Mutating a nanobody against the glycerol operon regulatory protein

The target is the glycerol operon regulatory protein from Actinomycetota, possibly a single domain of it: MGRGAAPAVESVDRAIRMLEVLGRHGSGASLDELATSLSLPKSSLHRTLAALRERGFATQREDGRYLLGPELLRIAFDFYDRLDVRVLLRPTLERLRRELNETIHLGVLDGADVVYVDKLEPTQPIALSSKVGGRNPAHCTAVGKALLAWTYPTTERLLLWAAEHAPLAHPTDRTIDRPDALAREMARVRADGFARDMEESEAGVRCVAAPVFFGAEGPVAAISISAPKGRLPATRMREVVRSLLREIAATPSASRAAG

The starting binder is a nanobody, numbered sequentially along its chain: QVQLVESGGGLVQAGGSLKVSCAASGRTSSIYDMAWFRQAPGKEREFVSGISLDGRTYYADSVKGRFTISRDNTKNTVSLQMDSLKPEDTAVYYCAASSVGNIDFPNPKEYEYWGQGTQVTVSS

In silico complex, binder last:
């Protein structure tokens, strides 16, 4: 949210910020916590909360704490049901998590970023910090590279995308952020059929990812497997990629269409 | 796939020099990082030296300053020049290659392709 200028419609901005704060308080938020998080007096929140409750965007427990209401989830679910990739792919993600016992992500491309729309966690003690709804730069994540490589399938188109979103983030020393190097990386991803993130988005973390098409000209999503690098050396990465590509091929309509 | 074939092993006096080479064949465009490991009788296989596709070199402490790794990407070869050899350098030397870059060079699990090894014996 922009924080240096007054919002165009203060009451709308307040309601949106309220929803964001409630989303971060899974066990519910007190009026004091909301006031603190929003830097607003409690008296100014009462009408906004009442409006959100009336429309089903907030609920209040018996102890007085506020929670996100089901209406926000219903709206989001109605949108994603039309796209259908989460529902179509959930069994595939579950099989991969069961087989590999590593973090599985499903992501979609949004401009310069990947947005994670589903996640399955391993039963192992070290978990990665991403969450559903989270965003990462596309050029340095395996999910993002798998999406970019086929969304911008020529060097020329990839270079235009990179110029439009310059400067590209450089979160680690290993990040590929030069447009020419990135274009070569995308050509390699297309040739290989999958993408790797070799500590490019986060030190100590490696990922592999592959795109999912469902009959579209470009990929509609990508599936990744992520792990601490000690659990994903190159020989295991080969095994993981084999499993990933096999499971996509076994999923109806998920593979890139012939021709 | 990729096949790796070592050559150049043999017997040499302590203080002497020897060069071992490794030729890659098959799908060599998929090779990125390469390395030498060695295994003495009764000991675990240990990392000796590695080289990235772009020419960065890495050495185990026990050989640093004495061994030089190089590669020729047009001939798909990697070589290890071994100078000031000691009896404790006696081992079978293995060439290894990985299909990914930015690997953890000392970790053998980073290498998908291995040669058969060449014996290097350093006599006192």
């Amino acid at each position: 949210m922009g924080r240096g200028a007054a919002p165009a419609v203060e009451s709308v901005d307040r309601a949106i910020r309220m929803l964001e704060v409630l989303g971060r308080h899974g066990s519910g938020a007190s009026l004091d916590e909301l006031a603190t998080s929003l830097s607003l007096p409690k008296s100014s929140l009462h009408r906004t909360l009442a409006a959100l409750r009336e429309r089903g965007f907030a609920t209040q427990r018996e102890d007085g704490r506020y929670l996100l209401g089901p209406e926000l989830l219903r709206i989001a679910f109605d949108f994603y049901d039309r796209l259908d990739v989460r529902v179509l792919l959930r069994p595939t993600l579950e099989r991969l998590r069961r087989e590999l016992n590593e973090t599985i992500h499903l992501g979609v491309l949004d401009g310069a970023d990947v947005v994670y729309v589903d996640k399955l966690e391993p039963t192992q003690p070290i978990a990665l910090s991403s969450k559903v709804g989270g965003r990462n730069p596309a050029h340095c994540t395996a999910v993002g590279k798998a999406l970019l490589a086929w969304t911008y399938p020529t060097t020329e188109r990839l270079l235009l995308w990179a110029a439009e979103h310059a400067p590209l983030a450089h979160p680690t020393d290993r990040t590929i952020d030069r447009p020419d190097a990135l274009a070569r990386e995308m050509a390699r991803v297309r040739a290989d059929g999958f993408a790797r993130d070799m500590e490019e988005s986060e030190a100590g973390v490696r990922c592999v990812a592959a795109p999912v098409f469902f009959g579209a000209e470009g990929p509609v999503a990508a599936i990744s497997i992520s792990a601490p690098k000690g659990r994903l050396p190159a020989t295991r990465m080969r095994e993981v990629v084999r499993s990933l590509l096999r499971e996509i091929a076994a999923t109806p309509s998920a593979s890139r269409a012939a021709g | 796939q990729v096949q790796l074939v070592e050559s150049g092993g043999g017997l040499v006096q302590a203080g002497g020099s020897l060069k071992v080479s490794c030729a890659a064949s098959g799908r060599t465009s998929s090779i990125y990082d390469m390395a030498w490991f060695r295994q003495a009788p009764g000991k675990e296989r240990e990392f000796v030296s590695g080289i990235s596709l772009d020419g960065r070199t890495y050495y185990a402490d026990s050989v640093k300053g004495r061994f030089t790794i190089s590669r020729d990407n047009t001939k798909n070869t990697v070589s290890l020049q071994m100078d000031s050899l000691k009896p404790e350098d006696t081992a079978v030397y293995y060439c290894a290659a990985s299909s990914v870059g930015n690997i953890d060079f000392p970790n053998p699990k980073e290498y998908e392709y291995w040669g058969q090894g060449t014996q290097v014996t350093v006599s006192s």

All structures and binding effects described here are predictions, and none has been measured.

The first design mutates binder Tyr32 to Arg in CDR1, and Asn107 to Asp and Glu112 to Arg in CDR3. Tyr32 rests against and hydrogen bonds to target Arg188, Asn107 grazes target Pro233, and Glu112 forms a salt bridge with target Arg238. The variant is predicted to associate far less readily than the starting nanobody. No reliable binding geometry emerges, plausibly because both new arginines would face target arginines and be repelled.

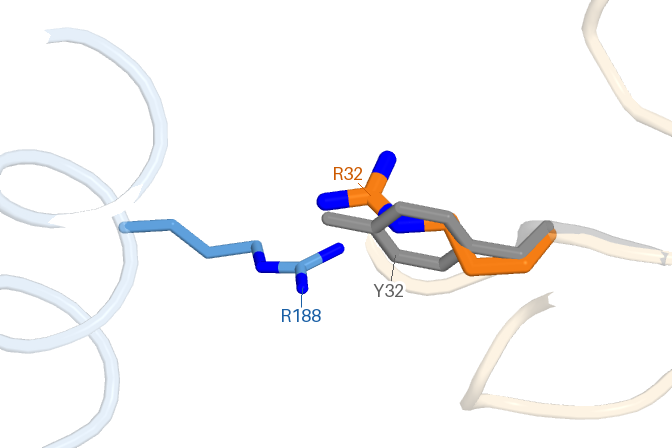
Tyr32 to Arg near target Arg188, overlaid on the earlier pose, with the old side chain gray, the new one orange and target residues blue. In every panel, a dashed line is a polar contact in that particular model; the discussion ignores those that don't recur across predictions.

The second design changes Ser99 to Gln and Ile103 to Asp in CDR3. Ser99 lies lightly against target Arg196 and Arg238, and Ile103 against target Arg206. The predicted affinity trails far behind that of the starting nanobody. Gln99 makes a backbone hydrogen bond to target Arg188, Asp103 only brushes target Arg174, and binder Arg27 pairs with target Asp192, but Glu112 loses its salt bridge. The binder appears to shift into a poorer fit.

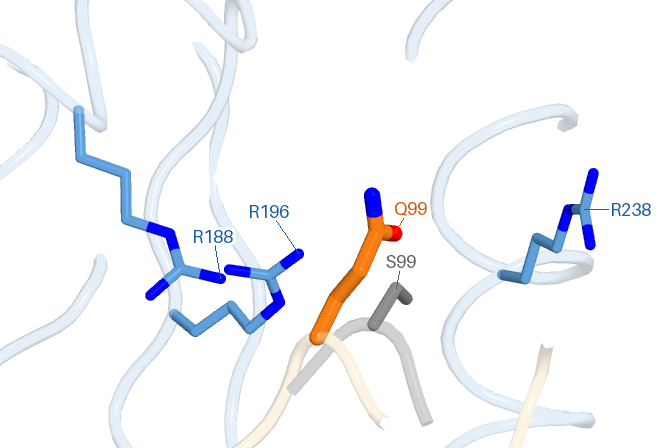
Ser99 to Gln with target Arg188, Arg196 and Arg238.

Next, Tyr32 goes to Trp, Ser99 to Gly and Ile103 to Lys, replacing the partner of target Arg188 and the same two lightly engaged CDR3 residues. The combination is predicted to be strongly unfavorable for binding. The complex cannot be modelled with confidence. Tryptophan lacks the tyrosine hydroxyl, glycine may loosen the loop, and lysine brings positive charge near target Arg206, so any of them could contribute.

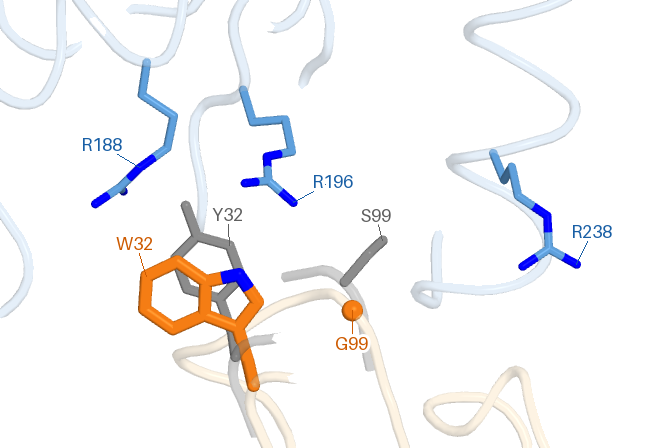
Tyr32 to Trp and Ser99 to Gly with target Arg188, Arg196 and Arg238.

Another design combines Tyr32 to Phe, beside target Arg188, with Asn102 to Gln and Glu110 to Leu in CDR3. Asn102 hydrogen bonds to target Arg174, while Glu110 pairs with target Arg206, lies against Pro233 and hydrogen bonds to the backbone of Ala234. The predicted outcome is a steep decline in binding. The nanobody finds no dependable placement, perhaps because leucine can supply neither the charge nor the hydrogen bond of Glu110.

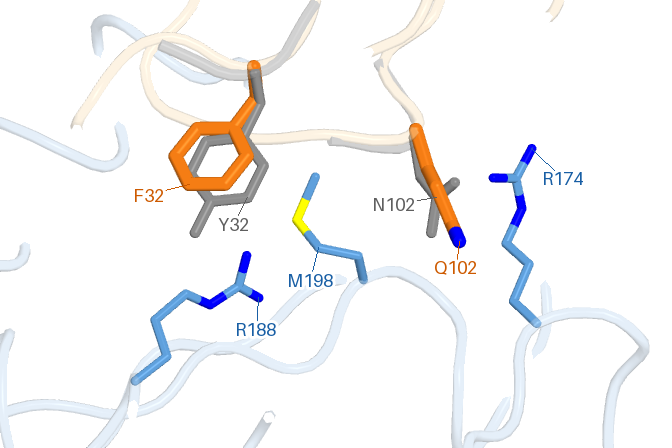
Asn102 to Gln and Tyr32 to Phe, overlaid on the earlier pose, with target Arg174, Arg188 and Met198.

The following design carries Tyr32 to Trp, Ser99 to Ile and Asn107 to Gly. Of the old residues, only Tyr32 makes firm contact, with target Arg188. Much weaker binding is computed. The pose is again uncertain, which casts suspicion on losing Tyr32, although the accompanying mutations could also disturb the loop.

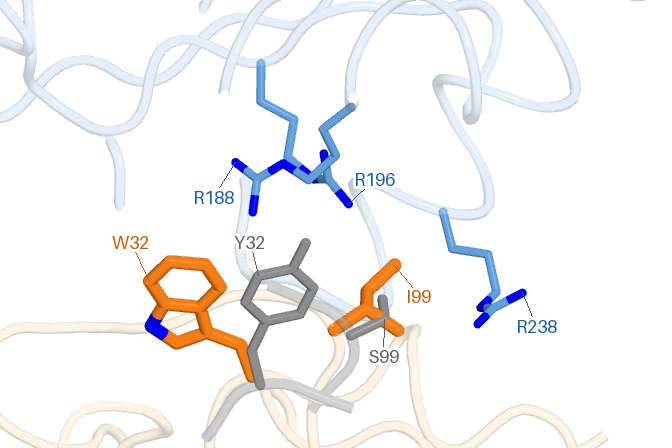
Tyr32 to Trp and Ser99 to Ile, overlaid on the earlier pose, with target Arg188, Arg196 and Arg238.

Within CDR3, Val100 is then mutated to Trp, Pro106 to Gly and Lys109 to Leu. Val100 sits against target Arg196, Met198 and Ala234, and Pro106 has no lasting contact. Lys109 touches target Pro233 and hydrogen bonds through its backbone to Thr235. Predicted binding goes up, and this becomes the best design so far. Trp100 keeps the valine's contacts and also reaches target Phe194, Val208, Met237, Arg238 and Val241. Leu109 preserves the lysine's contacts, and Gly106 stays clear of the target. The large indole filling a mostly hydrophobic pocket is the likeliest explanation, though removing a positive charge may also help.

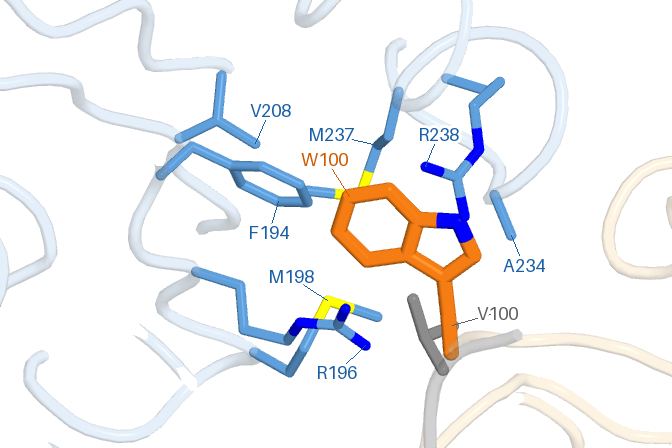
Val100 to Trp among target Phe194, Arg196, Met198, Val208, Ala234, Met237 and Arg238.

On this background, Leu109 changes to Ile, Tyr111 to Gln and Glu112 to Ser. Leu109 holds target Pro233 and Thr235, Tyr111 skims Thr235, and Glu112 pairs with target Arg238. The variant is expected to associate much less readily than the best design so far. Ile109 loses the backbone hydrogen bonds, Gln111 has no persistent contact, and Ser112 scarcely reaches Arg238. Trp100 also loses touch with target Val208 and Val241, suggesting that this end of CDR3 helps seat the rest of the loop.

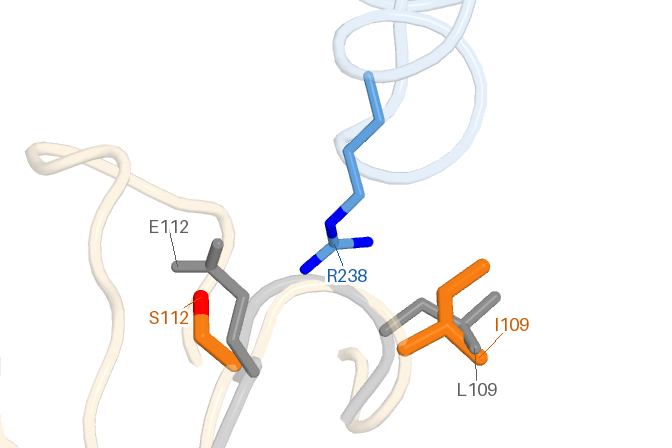
Leu109 to Ile and Glu112 to Ser near target Arg238, with the old binder overlaid on the new pose.

The eighth design takes Trp100 to Ile, Asn102 to Asp and Leu109 to Ala. The old residues respectively fill the pocket, lean on target Arg174, and contact target Pro233 and Thr235. The predicted affinity roughly equals that of the best design so far, which is retained. Ile100 no longer reaches target Val208 or Val241 but makes backbone hydrogen bonds to target Arg188 and Arg196. Asp102 forms a salt bridge with Arg196, possibly offsetting the smaller pocket residue. Ala109 keeps the leucine's contacts, so a long side chain seems unnecessary there.

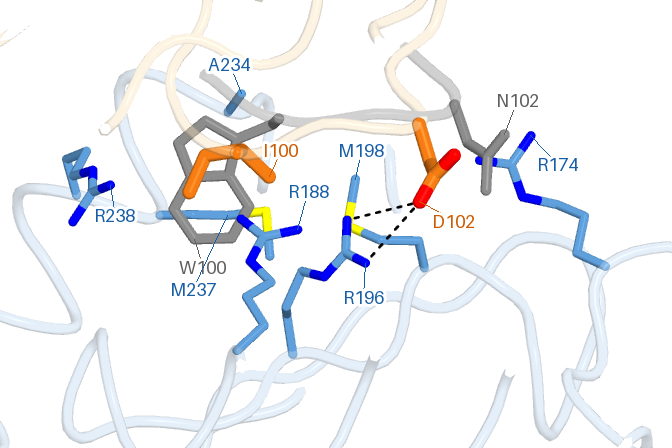
Trp100 to Ile and Asn102 to Asp with target Arg174, Arg188, Arg196, Met198 and Arg238.

Asn102 to Asp is next paired with Ser99 to Thr. Asn102 leans on target Arg174, and in this background Ser99 hydrogen bonds to target Arg196 and Arg238. The pair is predicted to be favorable for binding, and both mutations are carried forward. Asp102 forms a salt bridge with Arg196, makes a backbone hydrogen bond to Arg174 and touches target Met198. Thr99 hydrogen bonds to Arg238. Binder Trp100 gains backbone hydrogen bonds to target Arg188 and Arg196, as does Gly101 to Arg196, while Tyr32 loses its hydrogen bond. An acid among arginines probably helps, but its share cannot be separated from the threonine's.

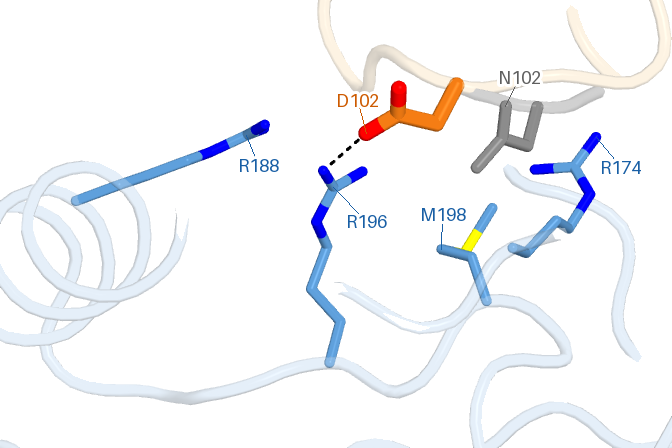
Asn102 to Asp with target Arg174, Arg188, Arg196 and Met198.

The tenth design mutates Trp100 to Asp and Ile103 to Tyr. Trp100 occupies the pocket, while Ile103 brushes target Arg174, Arg206 and Ala234. The computed result is a sharp fall in binding. No trustworthy pose is found. Despite the nearby arginines, the pocket is largely nonpolar, and burying a small charged group there is probably costly.

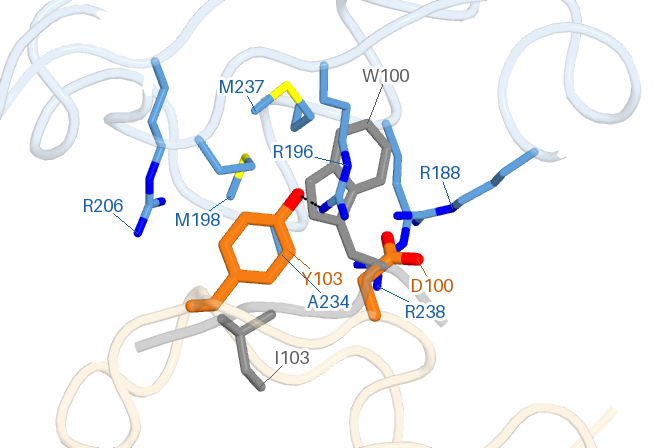
Trp100 to Asp and Ile103 to Tyr with target Arg196, Met198, Arg206, Ala234 and Met237.

Then come Asp102 to Tyr, Ile103 to Glu and Glu110 to Ser. Asp102 and Glu110 pair with target Arg196 and Arg206 respectively, and Ile103 is marginally engaged. The calculation gives far weaker binding. The binding mode is unresolved, and it seems that an acid at 103 cannot replace those removed from established salt bridges.

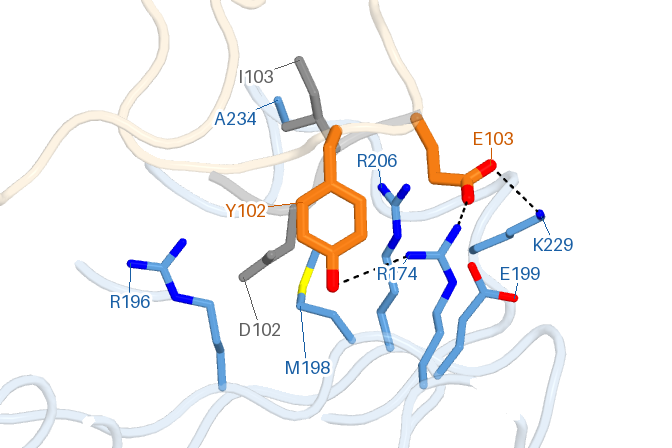
Asp102 to Tyr and Ile103 to Glu with target Arg174, Arg196, Met198 and Arg206.

A further design changes Tyr32 to Val and Gly101 to Phe. Tyr32 rests on target Arg188, and the Gly101 backbone hydrogen bonds to target Arg196. Predicted binding drops markedly. Val32 makes no steady contact, and Phe101 now lies against Arg188 while keeping the bond to Arg196. Binder Thr99 and Trp100 lose their backbone hydrogen bonds to the target, so the new ring may displace the loop.

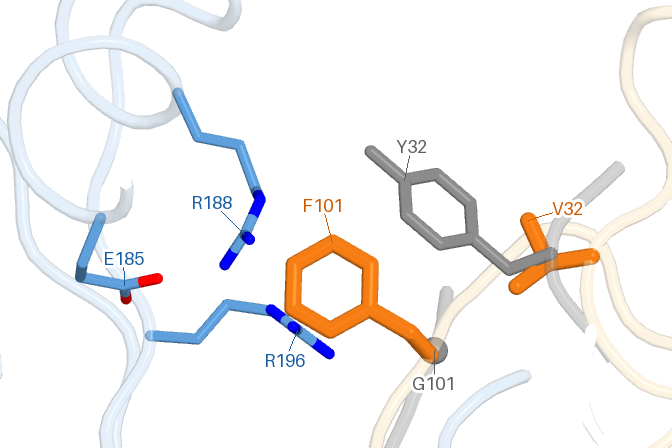
Gly101 to Phe and Tyr32 to Val with target Glu185, Arg188 and Arg196.

Gly101 to Asp is then combined with Asn107 to Lys, altering the backbone partner of target Arg196 and a residue that grazes target Pro233. The variant is modelled as associating far less readily than the best design so far. Asp101 forms salt bridges with target Arg188 and Arg196, and Lys107 has no stable contact. However, Tyr32 leaves Arg188, and Trp100 again loses its backbone hydrogen bonds. A side chain at 101 may cost more in fit than it gains in charge pairing, though the added lysine could also be responsible.

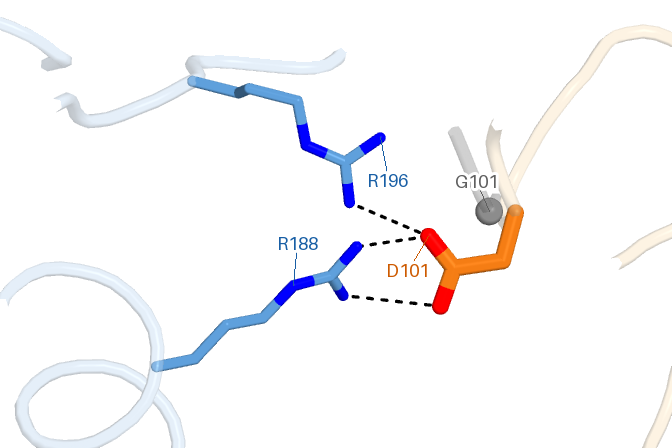
Gly101 to Asp with target Arg188 and Arg196.

The next design has Thr99 to Tyr and Glu110 to Gln. Thr99 hydrogen bonds to target Arg238, and Glu110 pairs with target Arg206. Its predicted affinity falls well below that of the best design so far. No convincing complex results. Glutamine keeps the shape of glutamate without its charge, which suggests that the charge matters, but tyrosine may also be too bulky at 99.

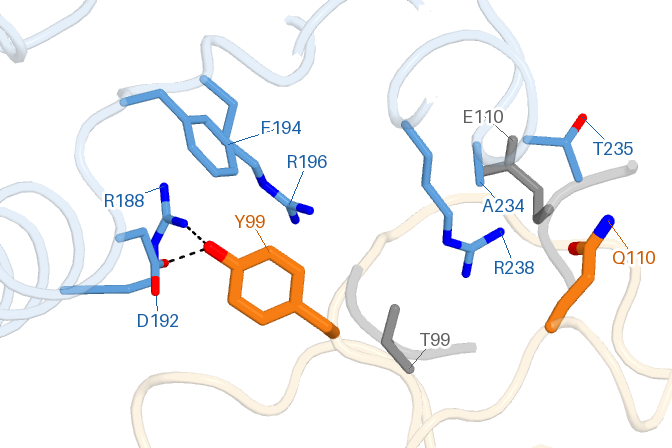
Thr99 to Tyr and Glu110 to Gln with target Arg196, Ala234, Thr235 and Arg238.

Another design mutates Ile103 to Leu, at its light contact with target Arg174, Arg206 and Ala234, and Glu112 to Asp, at the salt bridge with target Arg238. These mutations are computed to be very unfavorable for binding. Both new residues keep their partners, so their own contacts do not explain the loss. Thr99 and Trp100 lose their backbone hydrogen bonds, perhaps because the shorter acid or the altered branching shifts the loop.

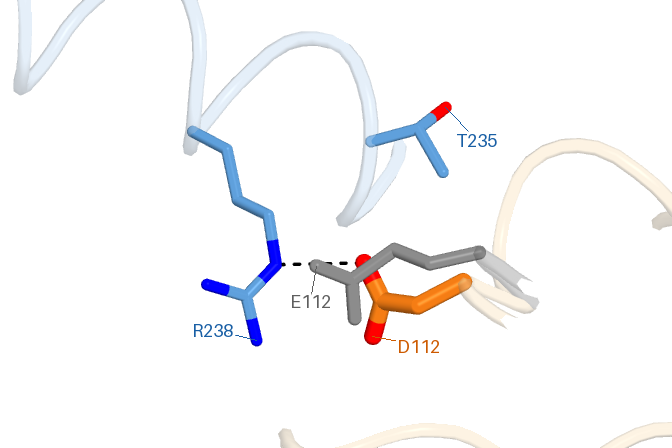
Glu112 to Asp with target Thr235 and Arg238.

The sixteenth design mutates Tyr32 to Leu, Asp102 to Asn and Glu110 to Ser. These residues contact target Arg188, Arg196 and Arg206 respectively. A large decline in binding is predicted. The nanobody cannot be placed reliably. Since earlier designs accommodate Asn102, the loss of Glu110 or Tyr32 is the more likely cause.

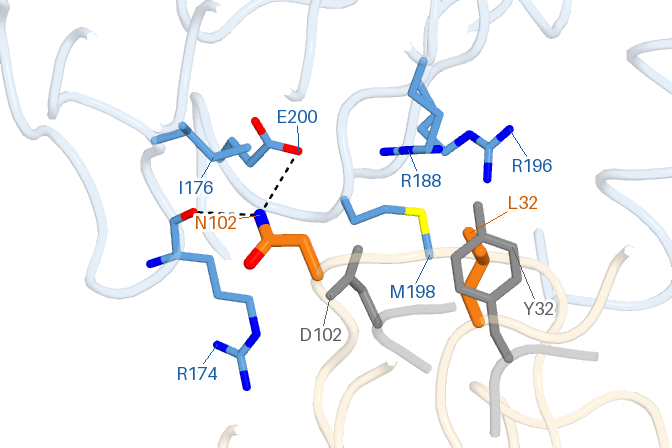
Asp102 to Asn and Tyr32 to Leu with target Arg174, Arg188, Arg196 and Met198.

The seventeenth design takes Leu109 to Asn, Glu110 to Asn and Glu112 to Asp. The old residues hold target Pro233 through Thr235 and pair with target Arg206 and Arg238. Much weaker binding is computed. As in every design that replaces Glu110, the pose is indeterminate, consistent with that glutamate serving as an anchor.

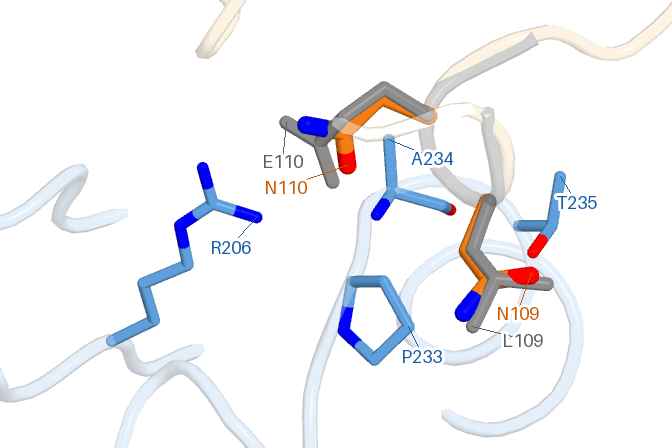
Glu110 to Asn and Leu109 to Asn, overlaid on the earlier pose, with target Arg206, Pro233, Ala234 and Thr235.

The best design overall is the ninth, carrying Ser99 to Thr, Val100 to Trp, Asn102 to Asp, Pro106 to Gly and Lys109 to Leu. Its interface is modelled confidently, and it is predicted to bind far better than the starting nanobody.

Its sequence is: QVQLVESGGGLVQAGGSLKVSCAASGRTSSIYDMAWFRQAPGKEREFVSGISLDGRTYYADSVKGRFTISRDNTKNTVSLQMDSLKPEDTAVYYCAASTWGDIDFGNPLEYEYWGQGTQVTVSS

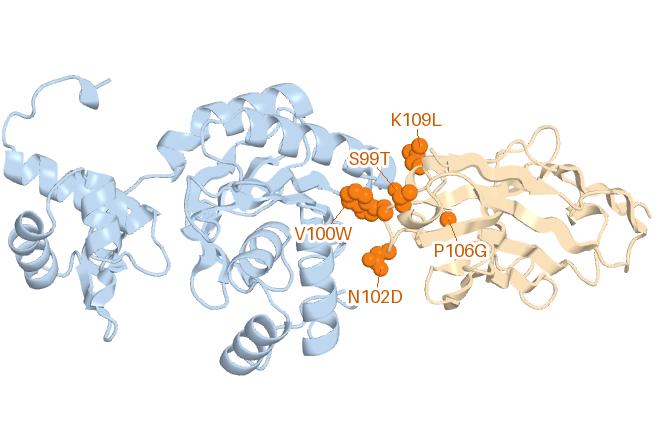
The final complex, with the target pale blue, the binder pale orange and the side chains that differ from the start as orange spheres.

The predictions favor a CDR3 that fills the target's hydrophobic pocket and meets the surrounding positive charges with well-placed acids. Binder position 100 suits a large nonpolar side chain, with tryptophan reaching target Phe194, Met198, Val208 and Met237. Binder Asp102, Glu110 and Glu112 pair with target Arg196, Arg206 and Arg238 respectively. Binder Asp104, never mutated, pairs with target Arg174, Arg206 and Lys229, although it lies near the like charge of Glu199. Position 99 suits a small hydroxyl-bearing residue, 101 glycine, and 109 a residue such as leucine or alanine that preserves the backbone hydrogen bonds to target Thr235. Binder Tyr32, against target Arg188, and Ile103 are best retained.

The predictions disfavor added positive charge, a charged residue in the pocket, bulk at 99 or 101, and neutralizing or shortening the glutamates. Because the mutations always come in groups, these preferences are inferences. Even a new salt bridge can accompany weaker predicted binding when existing contacts, particularly those of the loop backbone, are lost.